# Tuning an antibody Fv against an archaeal Toprim domain protein

The most distinctive residue of this site was a lysine on the target's first helix, ringed by hydrogen-bond partners from the starting antibody's CDR-L3. The target was an archaeal Toprim domain-containing protein, possibly just one domain of it.

Target sequence: MNDEKFLSLLDSLIEINENTPVIVEGIRDEKALRKIGLKGKIIIFNRGKSLYDFSEIISNLYNEVIILFDNDRRGRYLTRYVSRILESKGVRVNLEYRDFIFSMLEMKGIEEISTFYEESIERRINGKRRRMQ

Starting Fv: VH: EVQLVESGGGLVQPGGSLRLSCAASGFTIRGYWIHWVRQAPGKGLEWVAYISLSVRLKSYADSVKGRFTISADTSKNTAYLQMNSLRAEDTAVYYCARNLNSKVLALPYWGQGTLVTVSS VL: DIQMTQSPSSLSASVGDRVTITCRASQSVRSHLAWYQQKPGKAPKLLIYSASSLQSGVPSRFSGSRSGTDFTLTISSLQPEDFATYYCQQSYSSSYTFGQGTKVEIK

Backbone model:
């Protein structure tokens, strides 16, 4: 894995999240993103609403969003459906963070991102694993 | 139709500066990665830099770090390469190029190139 | 930086020949490898992306494959328009390193 490219992408995501909401599937995804340092708005998909109603609420609040649904069948479905509705309502949908993360990593769920981040940081810190041994 | 047009090449003395432009049409640069790739006369391709506005990343080859700056102006749909402290080794045809899409970062779209000559 | 080493540096071939060019990465780039063709005075043309995917408009005689860090471009039956220089490029790291090129010449 290329740690420099991945860590630079995550730093960019942290920065853009200060002013741009990130949409995720569940609370575990949010927790993982908070753990790597996102401090801005994170919106969890509300299963109590239809995809259209969820997307309509978002479109009334924001003119740009970042979608980070999982890279499984359901996550790809949500990505396609939500992004189409939001774009039809004039919202700019950023899928590039999602596409880039999943192209670089053997990762299926966004909740795994904090593990990959921690491993990358450990390698950069340069402690050739000179474990406290 | 996707097009990229480079401009701003020319003759410059060592230590001088030059700014290259990459004017894009048929797509909005905000959604893509714009690269600069150079080729010295009779030599191979050398990647120089990229910029992505959508994920707010820039990267530079080690040979140009600290001397070159890539930037973009979305209102003009144009990317730039500011080249400072130029050396004879920077003499090349400079191409701008665009990635295929957000999932595939290969470069299917290239401009025609602009020649930069660094010589006394 | 990930270094890409092409082999051979040049070759001579006849129309109709099967031509094979290899590219070795100094470390894993997964399948983030592209092949380009360049003719004198022209910009490079993308042939293959993602190691083995054929770019739109590229003849099916071009193919790419991967075995670990070794990548191969194959031209199944060389045509007169295929005399050119070929480059591999990795897009896995933050530096988009090219191979040094392989010149394919008429025998």
């Amino acid at each position: 894995m290329n740690d420099e490219k991945f860590l630079s992408l995550l730093d960019s995501l942290i920065e853009i999240n200060e002013n741009t909401p990130v949409i995720v599937e569940g609370i575990r995804d949010e927790k993982a993103l908070r753990k790597i340092g996102l401090k801005g708005k994170i919106i969890i998909f509300n299963r109590g609403k239809s995809l259209y109603d969820f997307s309509e609420i978002i479109s009334n609040l924001y003119n740009e969003v970042i979608i980070l649904f999982d890279n499984d069948r359901r996550g790809r479905y949500l990505t396609r459906y939500v992004s189409r509705i939001l774009e039809s309502k004039g919202v700019r949908v950023n899928l590039e963070y999602r596409d880039f993360i999943f192209s670089m990593l053997e990762m299926k769920g966004i909740e795994e991102i904090s593990t990959f981040y921690e491993e990358s940081i450990e390698r950069r810190i340069n402690g050739k694993r000179r474990r406290m041994q | 139709e996707v097009q990229l047009v480079e401009s701003g090449g020319g003759l410059v003395q060592p230590g001088g500066s030059l700014r290259l432009s990459c004017a894009a049409s048929g797509f909005t640069i905000r959604g893509y990665w714009i690269h600069w790739v150079r080729q010295a006369p009779g030599k191979g391709l050398e990647w120089v830099a990229y910029i992505s506005l959508s994920v707010r990343l820039k990267s530079y080859a080690d040979s140009v770090k600290g001397r070159f700056t890539i930037s973009a102006d979305t209102s003009k749909n144009t990317a730039y390469l500011q080249m400072n402290s130029l050396r004879a080794e920077d003499t090349a045809v400079y191409y701008c190029a665009r990635n295929l899409n957000s999932k595939v970062l290969a470069l299917p779209y290239w401009g025609q190139g602009t020649l930069v000559t660094v010589s006394s | 930086d990930i270094q890409m080493t092409q082999s051979p540096s040049s070759l001579s071939a006849s129309v109709g020949d099967r031509v094979t060019i290899t590219c070795r990465a100094s470390q894993s780039v997964r399948s983030h490898l592209a092949w380009y063709q360049q003719k004198p005075g022209k910009a490079p043309k993308l042939l293959i992306y993602s190691a083995s995917s054929l770019q739109s408009g590229v003849p099916s005689r071009f193919s790419g494959s991967r075995s670990g860090t070794d990548f191969t471009l194959t031209i199944s039956s060389l045509q007169p328009e295929d005399f050119a220089t070929y480059y591999c490029q990795q897009s896995y790291s933050s530096s988009y390193t090219f191979g040094q090129g392989t010149k394919v010449e008429i025998k």

All structures and binding effects here were computed, and confirming them would take experiments. H: and L: mark the binder's heavy and light chains, numbered sequentially, and unprefixed residues belong to the target. Each candidate was compared with the incumbent, the best design up to that point.

## The loops around Lys5 and Leu9

Here's what H:Leu105Val, L:His32Pro and L:Tyr96Phe did to this binder: they sharply lowered its predicted affinity. No reliable complex emerged. H:Leu105 had grazed Lys5 and Phe100, L:His32 had grazed Ser103, and L:Tyr96 had hydrogen-bonded to Lys5. Phenylalanine lacks the hydroxyl for that bond and proline can distort a loop, but the blame could not be divided.

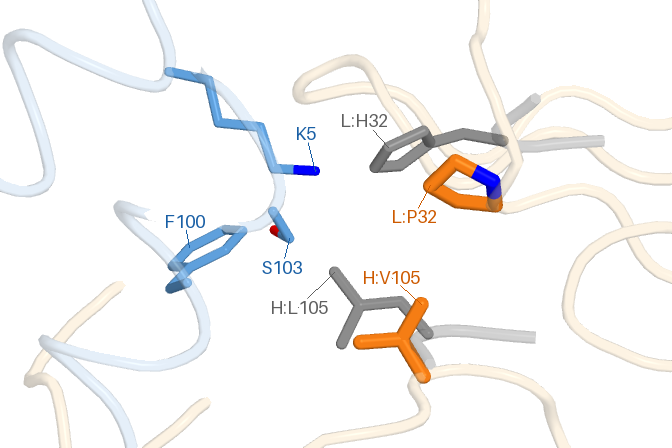
H:Leu105Val and L:His32Pro near Lys5, Phe100 and Ser103, with old side chains gray, new ones orange and target residues blue. Each close-up shows one of several predicted models, with close polar atoms joined by dashes; a bond that most other predictions lack is treated as absent in the text.

H:Val55Thr, H:Arg56Lys and H:Ser102Gly together probably impaired binding severely, as modelled. Again the pose was uncertain. H:Val55 had nestled against Leu9, Glu96 and Tyr97, its backbone bonding to Ser12 and Tyr97. H:Arg56 had rested on Ile16, and H:Ser102 had hydrogen-bonded to Asp99. A hydroxyl in the valine's greasy seat was one possible cause.

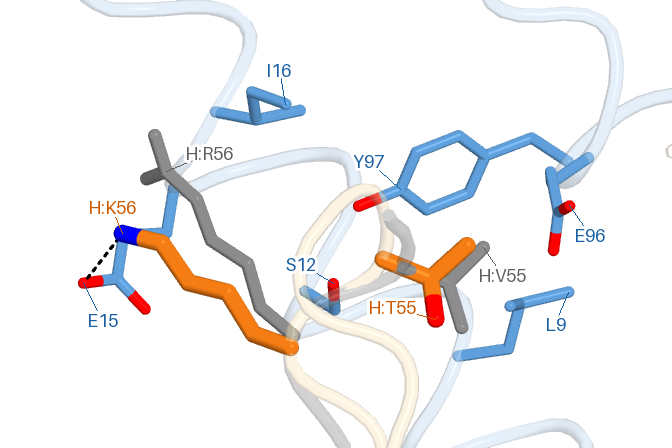
H:Val55Thr and H:Arg56Lys with Leu9, Ser12, Ile16, Glu96 and Tyr97.

## CDR-H1 and the base of CDR-L3

The CDR-H1 change H:Arg30Ser left predicted binding about as it was. The arginine had leaned on Arg92, positive against positive, whereas serine made no lasting contact. Lost packing and relieved repulsion may have cancelled. The arginine stayed.

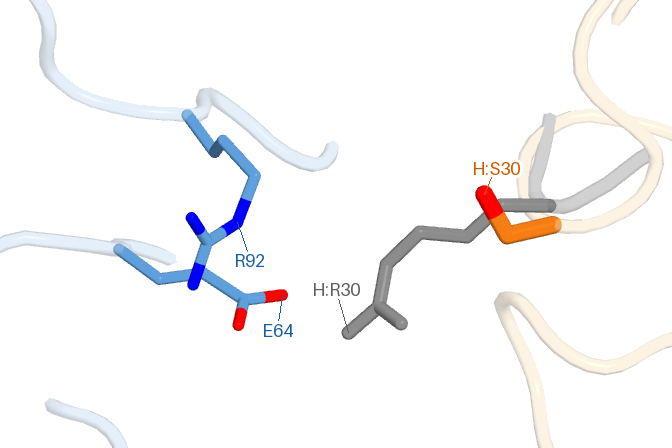
H:Arg30Ser with Glu64 and Arg92.

Here's what L:Tyr96Asp did: it raised predicted affinity. The hydrogen bond to Lys5 became a salt bridge, plausibly a better match for a lysine held within the interface. H:Tyr50 also closed onto Lys5, while L:His32 and L:Tyr92 settled against Met104. This candidate became the incumbent.

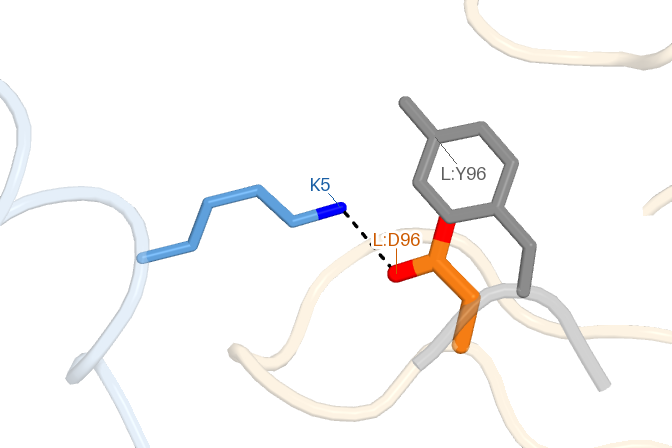
L:Tyr96Asp beside Lys5.

## Across CDR-H2, CDR-H3 and CDR-L3

H:Ser54His, H:Leu57Ser and L:Ser93Trp were predicted to impair binding heavily, and gave no dependable pose. H:Ser54 had hydrogen-bonded to Asn94 and Glu96, H:Leu57 had covered Ser8 and Leu9, and the L:Ser93 backbone had held Lys5. Crowding where the serines had been, or lost hydrophobic cover, could each have contributed.

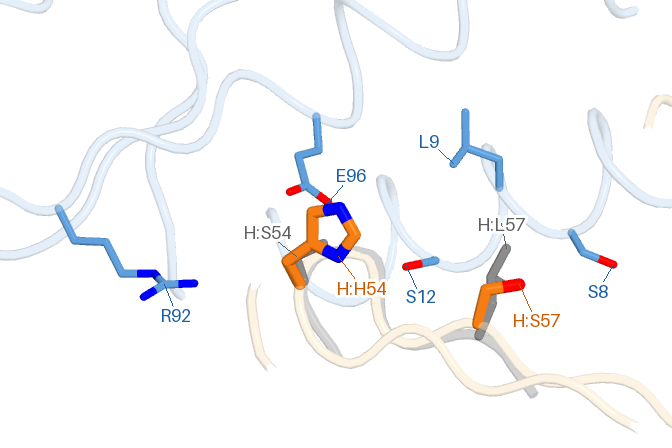
H:Ser54His and H:Leu57Ser, overlaid on the earlier design's pose, with Ser8, Leu9, Arg92 and Glu96.

A set spanning three loops, H:Gly31Lys, H:Ser102Ile and L:Tyr92Leu, weakened modelled binding. The lysine only brushed Glu96, as glycine had. Isoleucine lay against Glu96 and Asp99 but could not keep serine's hydrogen bond to Asp99. L:Tyr92 had spanned Asn2 and Met104 and bonded to Asp3, while leucine reached only Met1. The backbone bond from H:Val55 to Tyr97 also went. Losing the tyrosine's reach may have mattered, though it was not tested alone.

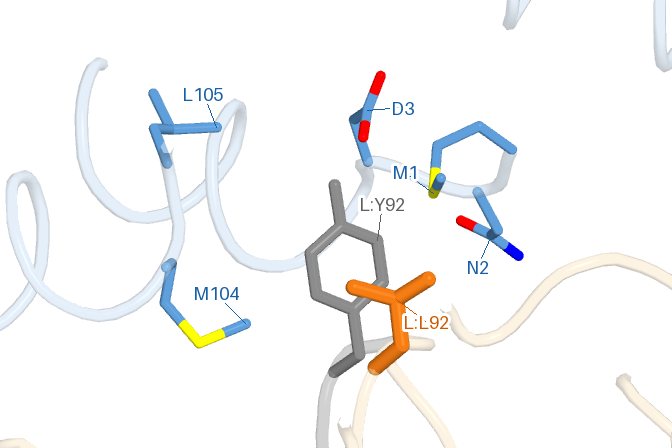
L:Tyr92Leu with Met1, Asn2, Asp3, Met104 and Leu105.

Here's what H:Val55Trp, L:Tyr92Phe and L:Ser93Ala did: they cut predicted affinity steeply. With no trustworthy pose, explanations were guesses. Tryptophan may have been too large for the space by Leu9 and Tyr97, phenylalanine had no hydroxyl to offer Asp3, and alanine might have shifted the backbone that held Lys5.

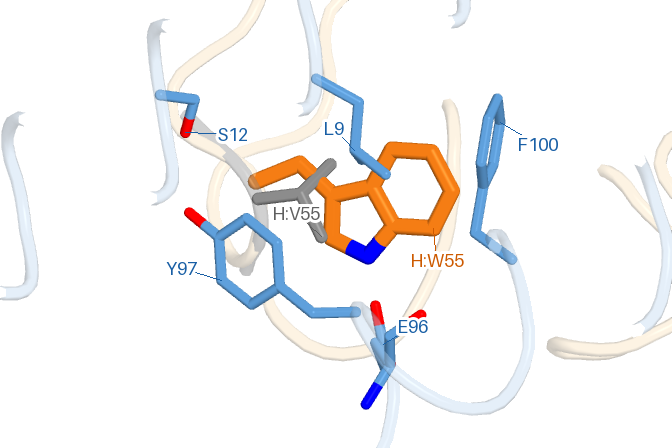
H:Val55Trp, overlaid on the earlier design's pose, with Leu9, Ser12, Glu96, Tyr97 and Phe100.

## The Glu96–Asp99 edge and the Lys5 cradle

H:Lys103Arg probably made no real difference to computed binding. Arginine kept the packing on Asp99 and added a salt bridge to it, plus a backbone bond to Ser103. However, H:Val55 lost its bond to Tyr97, and L:His32 merely took over from L:Arg30 in bonding to the Met104 backbone. Gains and losses seemed to balance, and the change was not kept.

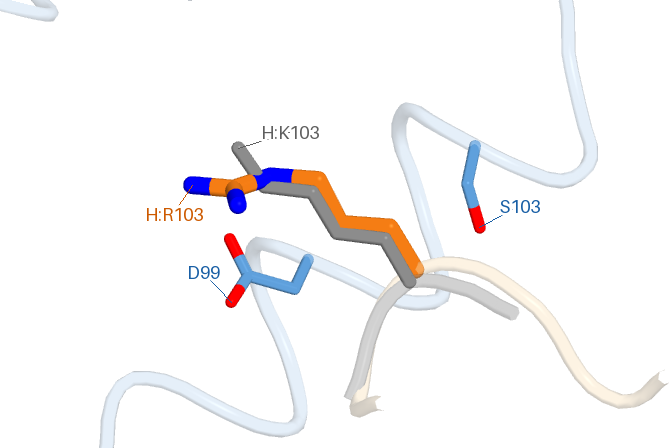
H:Lys103Arg with Asp99 and Ser103.

In CDR-L3, L:Ser91Arg weakened predicted binding. The backbone hydrogen bond to Lys5 survived, so the contacts did not explain the drop. A bulky positive group so near the lysine may have been unwelcome.

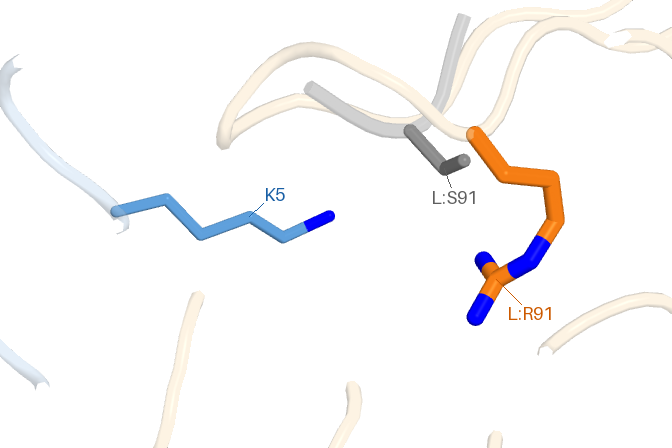
L:Ser91Arg beside Lys5.

Here's what H:Gly31Lys did alone: it left predicted affinity about level. Glycine had skimmed Glu96, and lysine skimmed Glu87, Val93 and Glu96 without forming a salt bridge. It was not adopted, but the result suggested that the earlier set containing it had suffered from its other changes.

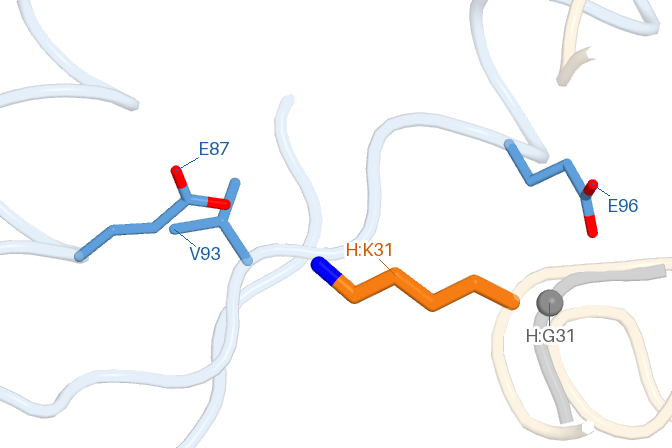
H:Gly31Lys with Glu87, Val93 and Glu96.

L:Ser93Thr was expected to make little difference to binding. Both residues held Lys5 through the backbone, which presumably left room for an extra methyl group. The H:Val55 bond to Tyr97 dropped out, and the incumbent stood.

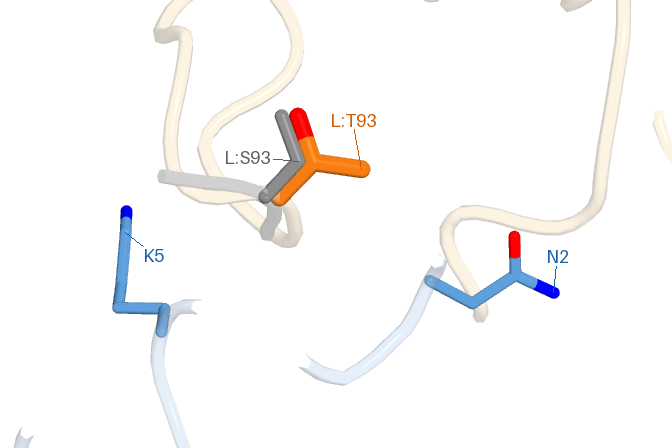
L:Ser93Thr with Asn2 and Lys5.

At the base of CDR-L3, L:Asp96Trp weakened modelled binding. The salt bridge gave way to a glancing contact with Lys5. H:Tyr50 came off that lysine, and L:His32 and L:Tyr92 came off Met104. Hydrogen bonds gained from H:Trp33 and H:Ser52 to Glu96 did not compensate. Aspartate had now outdone both tyrosine and tryptophan, suggesting that this position favored a small acid over an aromatic ring.

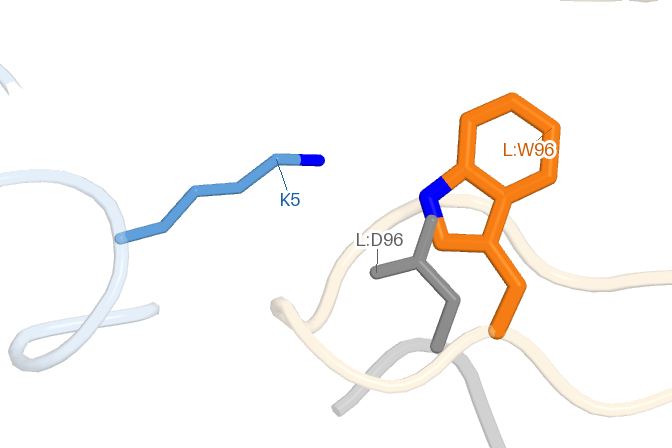
L:Asp96Trp beside Lys5.

## The target's N-terminus and the Phe100 face

Here's what L:Ser94Asn did: it raised predicted affinity. Serine had simply rested on Glu4. Asparagine hydrogen-bonded to Ser8 and the Asn2 backbone, and its own backbone paired with that of Asp3. An amide can both donate and accept hydrogen bonds, which likely suited the polar start of this helix. L:His32 also replaced L:Arg30 as partner to the Met104 backbone. This became the incumbent.

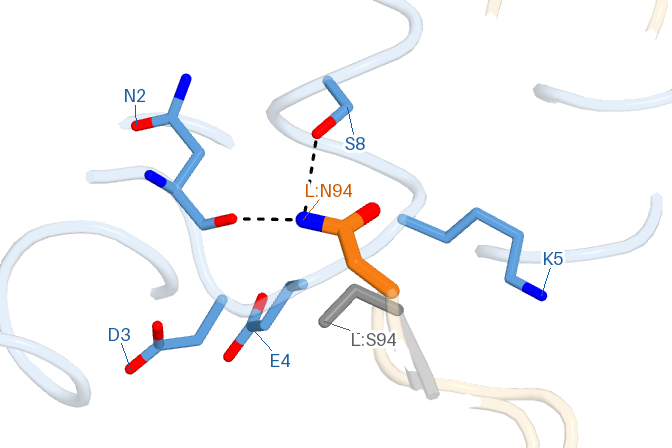
L:Ser94Asn with Asn2, Asp3, Glu4, Lys5 and Ser8.

H:Gly31Lys, H:Ser102Gly and H:Leu105Glu together were predicted to improve binding. The lysine now lay against Glu96. Glycine gave up the hydrogen bond to Asp99, and glutamate abandoned leucine's contacts with Lys5 and Phe100. H:Lys103 also let go of Asp99 and Ser103. In exchange, H:Val104 packed against Lys5 and Phe100, and H:Val55 reached Phe100. CDR-H3 may have reseated to fit that ring better, but no single change could take the credit. All three were carried forward.

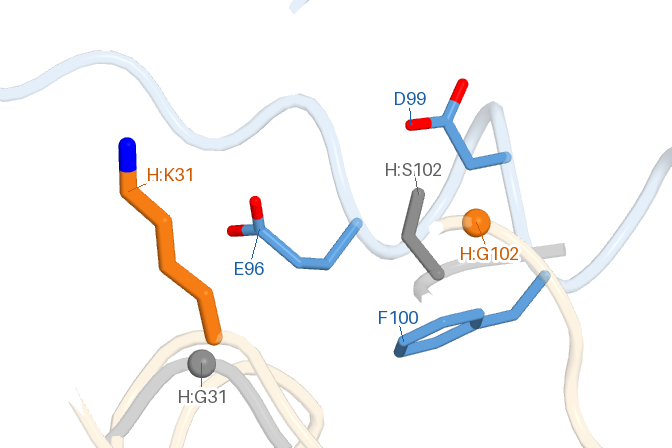
H:Ser102Gly and H:Gly31Lys with Glu96, Asp99 and Phe100.

The CDR-H2 change H:Val55Ser greatly weakened predicted binding. Valine had touched Leu9, Glu96, Tyr97 and Phe100, with backbone bonds to Ser12 and Tyr97. Serine held no stable contact, and L:Tyr92 lost Leu105 too. The valine appeared to be a snug hydrophobic anchor, which would also fit the poor showing of the sets containing threonine or tryptophan there. The incumbent was retained.

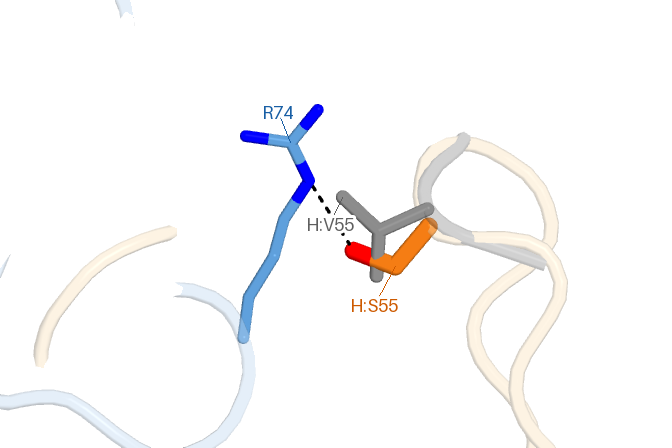
H:Val55Ser with Arg74, the old binder overlaid on the new pose.

## The whole interface

The best design carried L:Tyr96Asp, L:Ser94Asn, H:Gly31Lys, H:Ser102Gly and H:Leu105Glu. Its predicted binding was far better than the starting Fv's, and its interface was modelled with confidence.

Final Fv: VH: EVQLVESGGGLVQPGGSLRLSCAASGFTIRKYWIHWVRQAPGKGLEWVAYISLSVRLKSYADSVKGRFTISADTSKNTAYLQMNSLRAEDTAVYYCARNLNGKVEALPYWGQGTLVTVSS VL: DIQMTQSPSSLSASVGDRVTITCRASQSVRSHLAWYQQKPGKAPKLLIYSASSLQSGVPSRFSGSRSGTDFTLTISSLQPEDFATYYCQQSYSNSDTFGQGTKVEIK

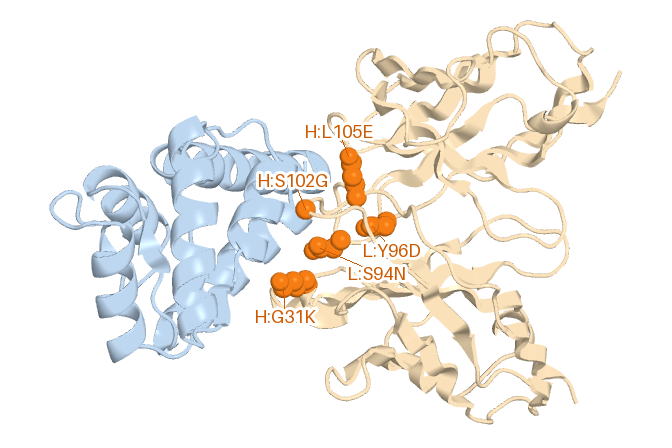
The final complex, with the target pale blue, the binder pale orange and side chains that differ from the start as orange spheres.

The predictions favored two anchors. One enclosed Lys5, with a small acid at L:96, backbone hydrogen bonds from L:Ser91 and L:Ser93, and packing from H:Trp33, H:Tyr50 and H:Val104. The other was a compact hydrophobe, H:Val55, seated among Leu9, Tyr97 and Phe100.

Around them, the models favored an amide at L:94 to bond with Ser8. The best design also kept L:Tyr92 bridging Asp3 and Met104, H:Ser54 by Asn94 and Glu96, and H:Leu57 over Leu9, although these were only ever changed in groups. Single changes at H:30, H:31 and H:103 mattered little, even when one added a salt bridge to Asp99.

The predictions argued against aromatics at L:96, arginine at L:91 and a small polar residue at H:55. More tentatively, they also disfavored threonine or a large ring at H:55.